Client: The target is a DUF3168 domain-containing protein, with this sequence: MIQQQLFNALKPLVSGRCFYEVIPDTNKEYPVLVYQFPTITPNSALEDGDLDDFTVQIDIYSPNPDDIFALRKPIFTALTENFDFAERVNDFSDYEPDTKLHRRVMTCQIAYGE
The starting antibody Fv, with its heavy chain (HC) and light chain (LC) each numbered sequentially, is: VH: QVQLVQSGAEVKKPGSSVKVSCKASGGTLRKYDISWVRQAPGQGLEWMGWIFGLDGFTNYAQKFQGRVIITADESSNTAYMELNSLKSEDTAVYYCAKELFIVDTSGGYGAFFLIYIWGQGTMVTVSS VL: DIVLTQTPLSLPVSLGDQASISCRSSQSLVFSNGNTFLHWYLQKPGQSPKLLIYKVSNRDSGVPDRFSGSGSGTDFTLKISRVEAEDLGVYFCSQDYGGETYTFGAGTKLELK

Co-folded model of the target and the binder:
């Protein structure tokens, strides 16, 4: 299943701090990865026509922006090593003042199948 | 057993451009990054930038930002470095190099990169 | 940007001598996870650079045990316990703080007296 394969590819990068959709309230250490599969726009999921692919969003959270820079390239490399095809669709930074966390959002298109 | 073979030496005039090729064998460029490093005669090594992936995900050293373009072509398994507006100071040997991706489960990050496999170098001479 | 300063720039030796090369960084190279991404390369005459030592003190495969690396923070050293003819060339330290950018020292030429 793509979710489990994605988790296995990402978890070594962050010492297991890799979560589906939400960060647990008990999490106290950073950096943290959060991954999800956007499901809102069906035509976006089929952007390249005949490809059997998935759109995945991977968020990096840390109070230290150096962690964000240190993980961008490793995350994409892990995708390209563990899936037949990976292409970055979107990549931007954000800061949440209430939590004092830097956030990097990476949206990738991944080919999954044979 | 990845090997990197670069295009041959070039002689250029100031103000022109050069495009150096770097063909990989024994592996595919799709799954790893290529760095470009230059060395002026009798000088040290100077990192220029890297490319990762086929969608043009790149990072350039500030000194070369705006003059360097690094690209890759999956069908020929070849990376390219183009340097524009050449000056005599750009006379150098230009290397392409493959980085190894190493997953390290000690510490908080678990991964790092290491420039490891080097092409043979391409001499670019800018004169007159 | 991080600057790596190597000393000496030229190191004349006799075969069998011990050699020591210094690399100093303009800022700490200790990453937030405790790793230090400081590496050493050797470029022999007419050849491309080749990795010797990664992460301060780890020898690459096939590198003789007469090569050793040490240091922490901003100060790093490469030592050769007994110089052999095949060790002659230019030694570079490098850093890759998080894999985003790379910096090299100016090099140290190990040459015969």
């Amino acid at each position: 299943m793509i979710q489990q394969q994605l988790f296995n590819a990402l978890k070594p990068l962050v010492s297991g701090r890799c979560f589906y959709e939400v960060i647990p309230d008990t999490n106290k250490e950073y950096p943290v990865l959060v991954y999800q599969f956007p499901t809102i726009t069906p035509n976006s999921a089929l952007e390249d026509g005949d490809l059997d692919d998935f759109t995945v969003q991977i968020d990096i959270y840390s109070p230290n922006p150096d962690d964000i820079f240190a993980l961008r390239k490793p995350i994409f490399t892990a995708l390209t090593e563990n899936f037949d095809f990976a292409e970055r669709v979107n990549d931007f930074s954000d800061y949440e003042p209430d939590t004092k966390l830097h956030r990097r959002v990476m949206t990738c298109q991944i080919a999954y199948g044979e | 057993q990845v090997q990197l073979v670069q295009s041959g030496a070039e002689v250029k005039k100031p103000g022109s451009s050069v495009k150096v090729s770097c063909k990989a064998s024994g592996g595919t460029l799709r799954k790893y990054d290529i760095s470009w490093v230059r060395q002026a005669p009798g000088q040290g090594l100077e990192w220029m930038g890297w490319i990762f992936g086929l969608d043009g995900f790149t990072n350039y050293a500030q000194k070369f930002q705006g003059r360097v373009i690094i690209t890759a072509d999956e069908s020929s398994n070849t990376a390219y470095m183009e340097l524009n507006s050449l000056k005599s100071e750009d006379t150098a040997v230009y290397y392409c190099a493959k980085e190894l991706f190493i997953v390290d489960t000690s510490g908080g990050y678990g991964a790092f990169f290491l420039i490891y496999i080097w092409g043979q170098g391409t001499m670019v001479t800018v004169s007159s | 940007d991080i600057v790596l300063t190597q000393t000496p720039l030229s190191l004349p030796v006799s075969l069998g001598d011990q050699a020591s090369i210094s690399c100093r960084s303009s800022q700490s190279l200790v990453f937030s996870n405790g790793n230090t991404f400081l590496h050493w390369y050797l470029q022999k005459p007419g050849q491309s650079p080749k990795l010797l030592i990664y992460k301060v003190s780890n020898r690459d495969s096939g590198v003789p045990d007469r090569f050793s690396g040490s240091g922490s923070g901003t100060d790093f050293t490469l030592k050769i316990s007994r110089v052999e003819a095949e060790d002659l060339g230019v030694y570079f330290c490098s850093q890759d703080y998080g894999g985003e950018t790379y910096t090299f020292g100016a090099g140290t030429k190990l040459e015969l007296k």

Consultant: All structures and binding effects here, however plausible, are computed predictions and not measurements.

Client: The first variant changes F to Q at HC position 113. Is that likely to reinforce the interaction?

Consultant: No, it is predicted to undermine it. HC F113, in CDR-H3, rests against target helix residues K73, P74 and T77. With glutamine, the binder has no reliable placement, which suggests that a flexible polar amide cannot replace the broad nonpolar ring. The starting design remains the reference, meaning the best so far, on which each variant is built.

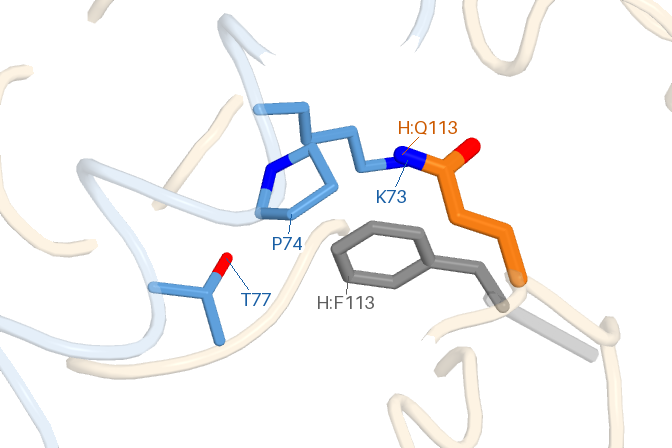
F to Q at HC position 113, overlaid on the earlier design's pose, with the old side chain gray, the new one orange, and target K73, P74 and T77 blue. In every panel, a dashed line is a polar contact in that particular model; the text follows the consensus of the predictions, so the two can differ.

Client: After Y to R at LC position 97, is binding expected to be more or less avid?

Consultant: More avid, the predictions say. The tyrosine, in CDR-L3, only grazes target D66, whereas arginine forms a salt bridge with it. That charge pairing probably explains the gain, though HC F57 also picks up contact with target F76. This variant becomes the reference.

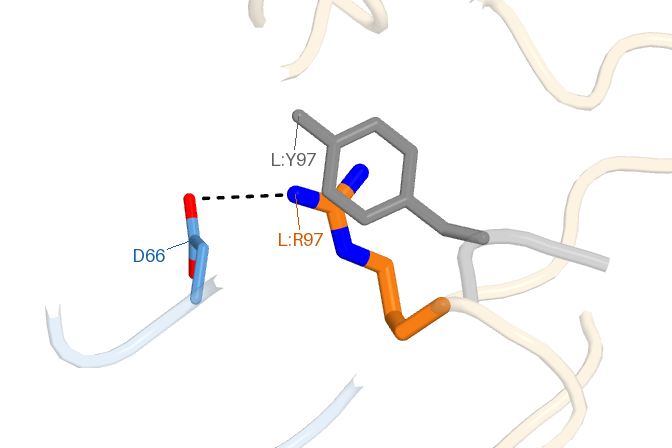
Y to R at LC position 97, with target D66.

Client: Does G to S at LC position 99 sacrifice predicted binding strength?

Consultant: Yes, a great deal of it. The backbone of LC G99, in CDR-L3, hydrogen bonds to target K73, and with serine no convincing complex emerges. The loop may need glycine's conformational freedom, or lack room for a side chain. Glycine stays.

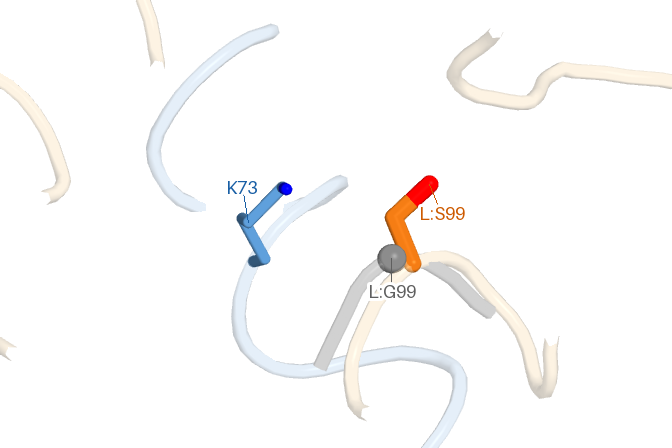
G to S at LC position 99, with target K73.

Client: Is F to H at HC position 101 likely to reinforce the interaction?

Consultant: No, the modelled interaction is badly undermined. HC F101, in CDR-H3, lies across target P74, T77 and E81. The histidine variant cannot be placed with confidence. Its smaller, more polar ring presumably covers that stretch of helix poorly, and the reference stands.

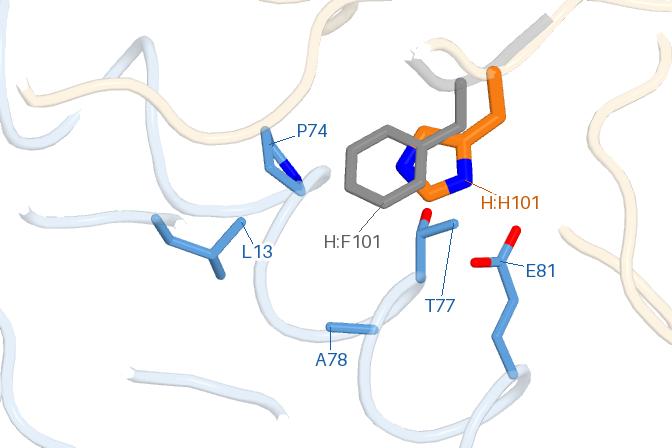
F to H at HC position 101, with target L13, P74, T77, A78 and E81.

Client: With F to G at HC position 57, should we expect more or less avid binding?

Consultant: Less avid, as modelled. This CDR-H2 ring touches target R72, F76 and R88, while glycine holds no lasting contact. Nearby, HC L54 reaches target F76, HC D55 trades a hydrogen bond to the backbone of target R88 for a salt bridge with that residue, and HC F52 loses target T77. These shifts apparently cannot make up for the missing ring, so the change is dropped.

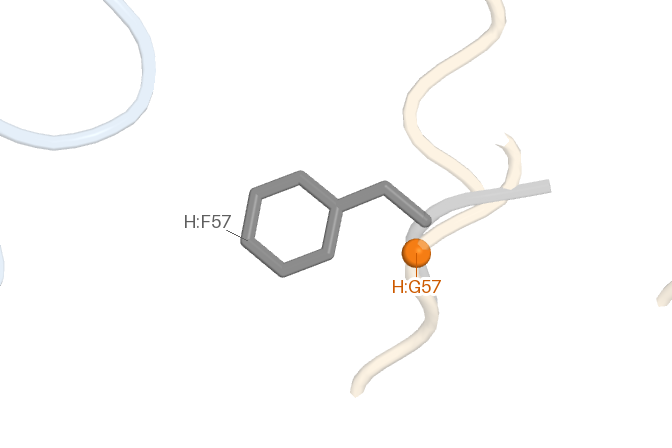
F to G at HC position 57, with the old binder overlaid on the new pose.

Client: Does F to L at HC position 52 sacrifice computed strength?

Consultant: No, computed strength improves. Phenylalanine at this CDR-H2 site meets target K73, F76 and T77. Leucine keeps only F76 and T77, and HC D33 also stops leaning on target K73. Leucine may fit the helix more comfortably while staying nonpolar, but the contacts alone do not explain the gain. This is the new reference.

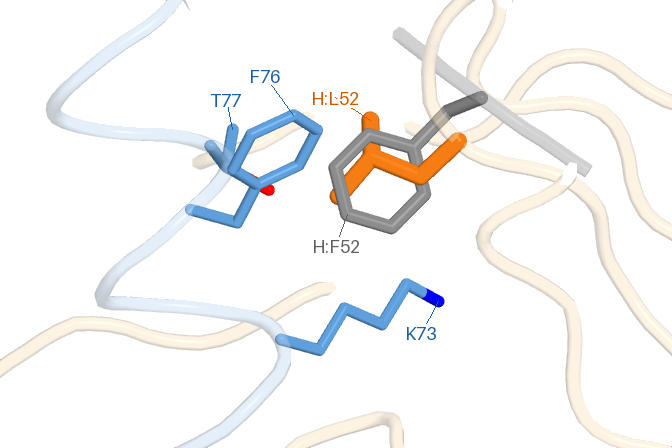
F to L at HC position 52, with target K73, F76 and T77.

Client: Is Y to P at HC position 109 likely to reinforce the interaction?

Consultant: No, the prediction leaves it about as it is. In the current reference, this CDR-H3 tyrosine sits against target loop residue S15, which proline merely brushes. That contact seems to contribute little here. With nothing gained, tyrosine stays.

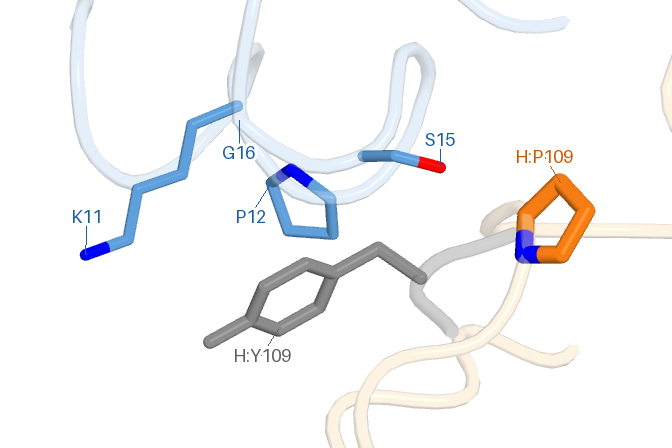
Y to P at HC position 109, with target K11, P12, S15 and G16.

Client: After D to H at HC position 33, is modelled binding more or less avid?

Consultant: More avid, by the prediction. This CDR-H1 aspartate pairs with target K73 in the starting design, but has no stable target contact in the current reference. Histidine settles against target K73 and T77, so its ring plausibly fills space that aspartate leaves unused.

Elsewhere, HC D55 leaves the like-charged target E87 and forms a salt bridge with target R88, which may also help. HC L54 gains target T80, while HC F57 loses target F76. The change joins the reference.

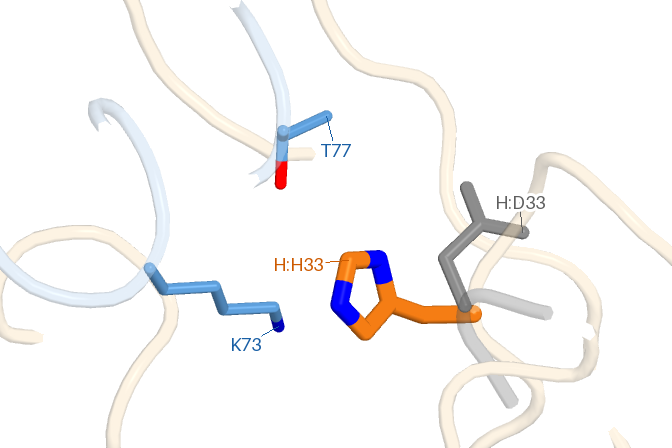
D to H at HC position 33, with target K73 and T77.

Client: Does Y to D at HC position 109 sacrifice predicted strength?

Consultant: Yes, the predicted loss is large. The tyrosine now lies along target K11, P12 and S15, whereas aspartate only skims P12. Since proline is tolerated in the earlier reference, losing the ring may not be the whole story. The negative charge could be unwelcome, or tyrosine could matter more with its present contacts. The reference is unchanged.

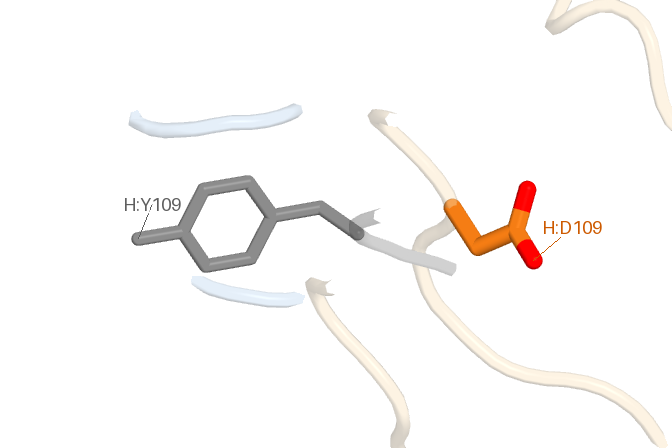
Y to D at HC position 109, with the old binder overlaid on the new pose.

Client: Is F to L at HC position 101 likely to reinforce the interaction?

Consultant: No, it is predicted to weaken it severely. Leucine keeps target T77 but gives up P74 and E81, and a new hydrogen bond from the HC G108 backbone to target S15 does not compensate. Taken with histidine, this suggests that the site needs a side chain both broad and nonpolar. Phenylalanine stays.

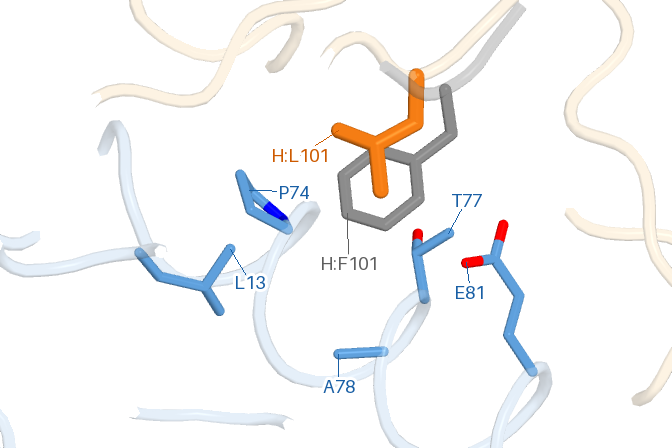
F to L at HC position 101, with target L13, P74, T77, A78 and E81.

Client: Following E to D at HC position 99, is the binder expected to hold on more or less avidly?

Consultant: Far less avidly, in the predictions. HC E99, in CDR-H3, makes a salt bridge with target K73, and the aspartate variant finds no dependable binding arrangement. The charge is the same but the side chain is one carbon shorter, so reach probably matters. The reference keeps glutamate.

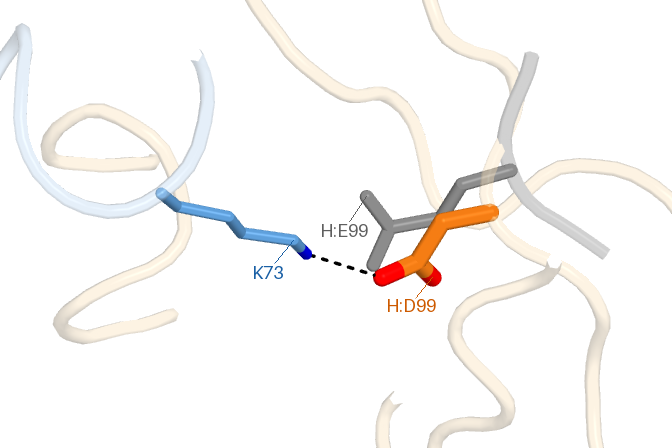
E to D at HC position 99, with target K73.

Client: Does S to L at LC position 32 sacrifice modelled strength?

Consultant: No, modelled strength is roughly preserved. This CDR-L1 serine hydrogen bonds to target D67, while leucine nestles against target P31, D67 and L71. LC N33 gains contact and a hydrogen bond with target S15, and HC L54 meets target F76, but HC G110 loses its backbone hydrogen bond with target P12. Gains and losses seem to cancel, and the change is not carried forward.

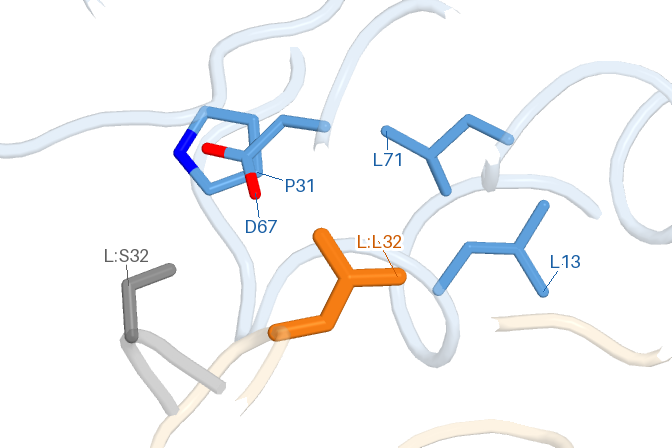
S to L at LC position 32, with the old binder overlaid on the new pose beside target L13, P31, D67 and L71.

Client: Is F to E at HC position 113 likely to reinforce the interaction?

Consultant: No, the computed interaction is greatly undermined. Glutamate still touches target K73 and T77, and hydrogen bonds to T77, but loses P74. HC H33, F57 and V103 also lose target T77, R72 and P12, respectively, although HC L54, HC D55 and LC R97 gain target A86, F76 and F69. As with glutamine, a polar group appears to be a poor substitute for the ring, which stays.

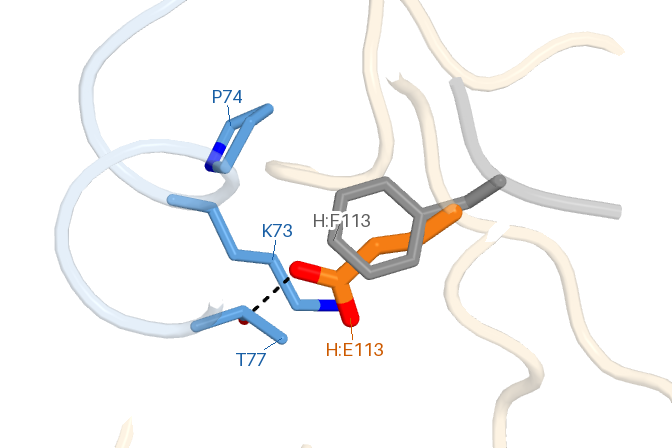
F to E at HC position 113, with target K73, P74 and T77.

Client: After R to Y at LC position 97, is predicted binding more or less avid?

Consultant: Less avid, as computed. Restoring tyrosine exchanges the salt bridge with target D66 for contact with target F69, and the HC G108 backbone gains a hydrogen bond to target S15. The decline supports the inference that the charge pair is worth more. Arginine is kept.

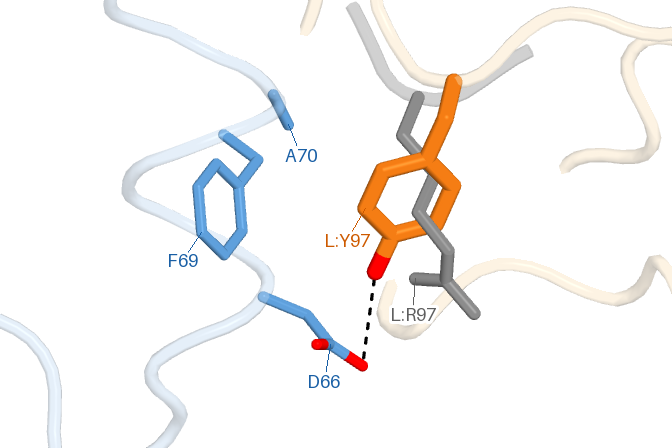
R to Y at LC position 97, with target D66, F69 and A70.

Client: Does E to Q at HC position 99 sacrifice expected strength?

Consultant: Yes, expected strength falls sharply. Glutamine has glutamate's length but lacks the charge for a salt bridge with target K73, and the variant's placement is uncertain. Together with aspartate, it implies that both charge and reach are needed. The reference stands.

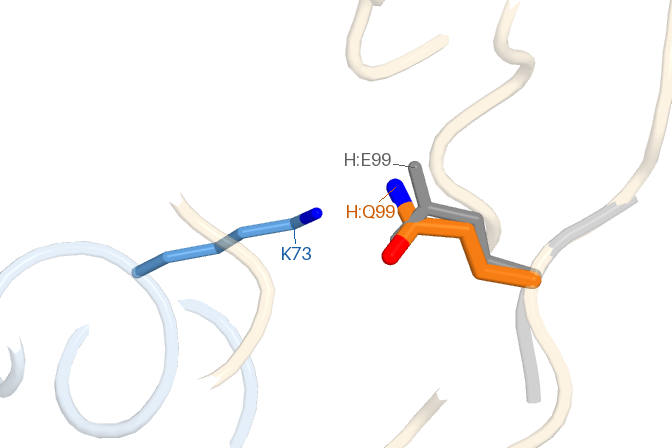
E to Q at HC position 99, overlaid on the earlier design's pose, with target K73.

Client: Which design comes out best overall?

Consultant: The one combining Y to R at LC position 97, F to L at HC position 52 and D to H at HC position 33. It is predicted to bind far better than the start, with a confidently modelled interface. Its sequence is: VH: QVQLVQSGAEVKKPGSSVKVSCKASGGTLRKYHISWVRQAPGQGLEWMGWILGLDGFTNYAQKFQGRVIITADESSNTAYMELNSLKSEDTAVYYCAKELFIVDTSGGYGAFFLIYIWGQGTMVTVSS VL: DIVLTQTPLSLPVSLGDQASISCRSSQSLVFSNGNTFLHWYLQKPGQSPKLLIYKVSNRDSGVPDRFSGSGSGTDFTLKISRVEAEDLGVYFCSQDRGGETYTFGAGTKLELK

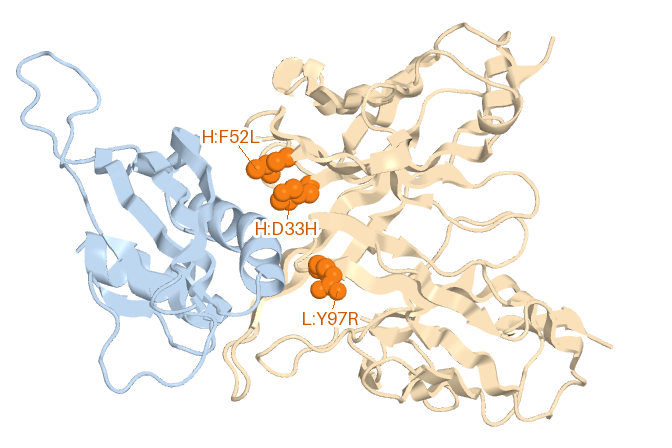
The whole final complex, with the target pale blue, the binder pale orange and the side chains that differ from the start as orange spheres.

Client: So what does this target want from a binder?

Consultant: The predictions favor an interface centered on the target helix bearing K73, P74 and T77. Phenylalanines at HC positions 101 and 113 cover it, while glutamate at HC position 99 and the glycine backbone at LC position 99 hold target K73. Around that core, they favor histidine at HC position 33, leucine at HC position 52 against target F76, a ring at HC position 57 against target R72 and R88, and arginine at LC position 97 opposite target D66.

LC position 32 accepts leucine, and HC position 109 accepts proline in an earlier reference, both without predicted gain. The predictions argue against polar replacements for the two core phenylalanines, leucine at HC position 101, shortening or neutralizing HC E99, serine in place of LC G99, stripping the side chain from HC F57, and aspartate at HC position 109.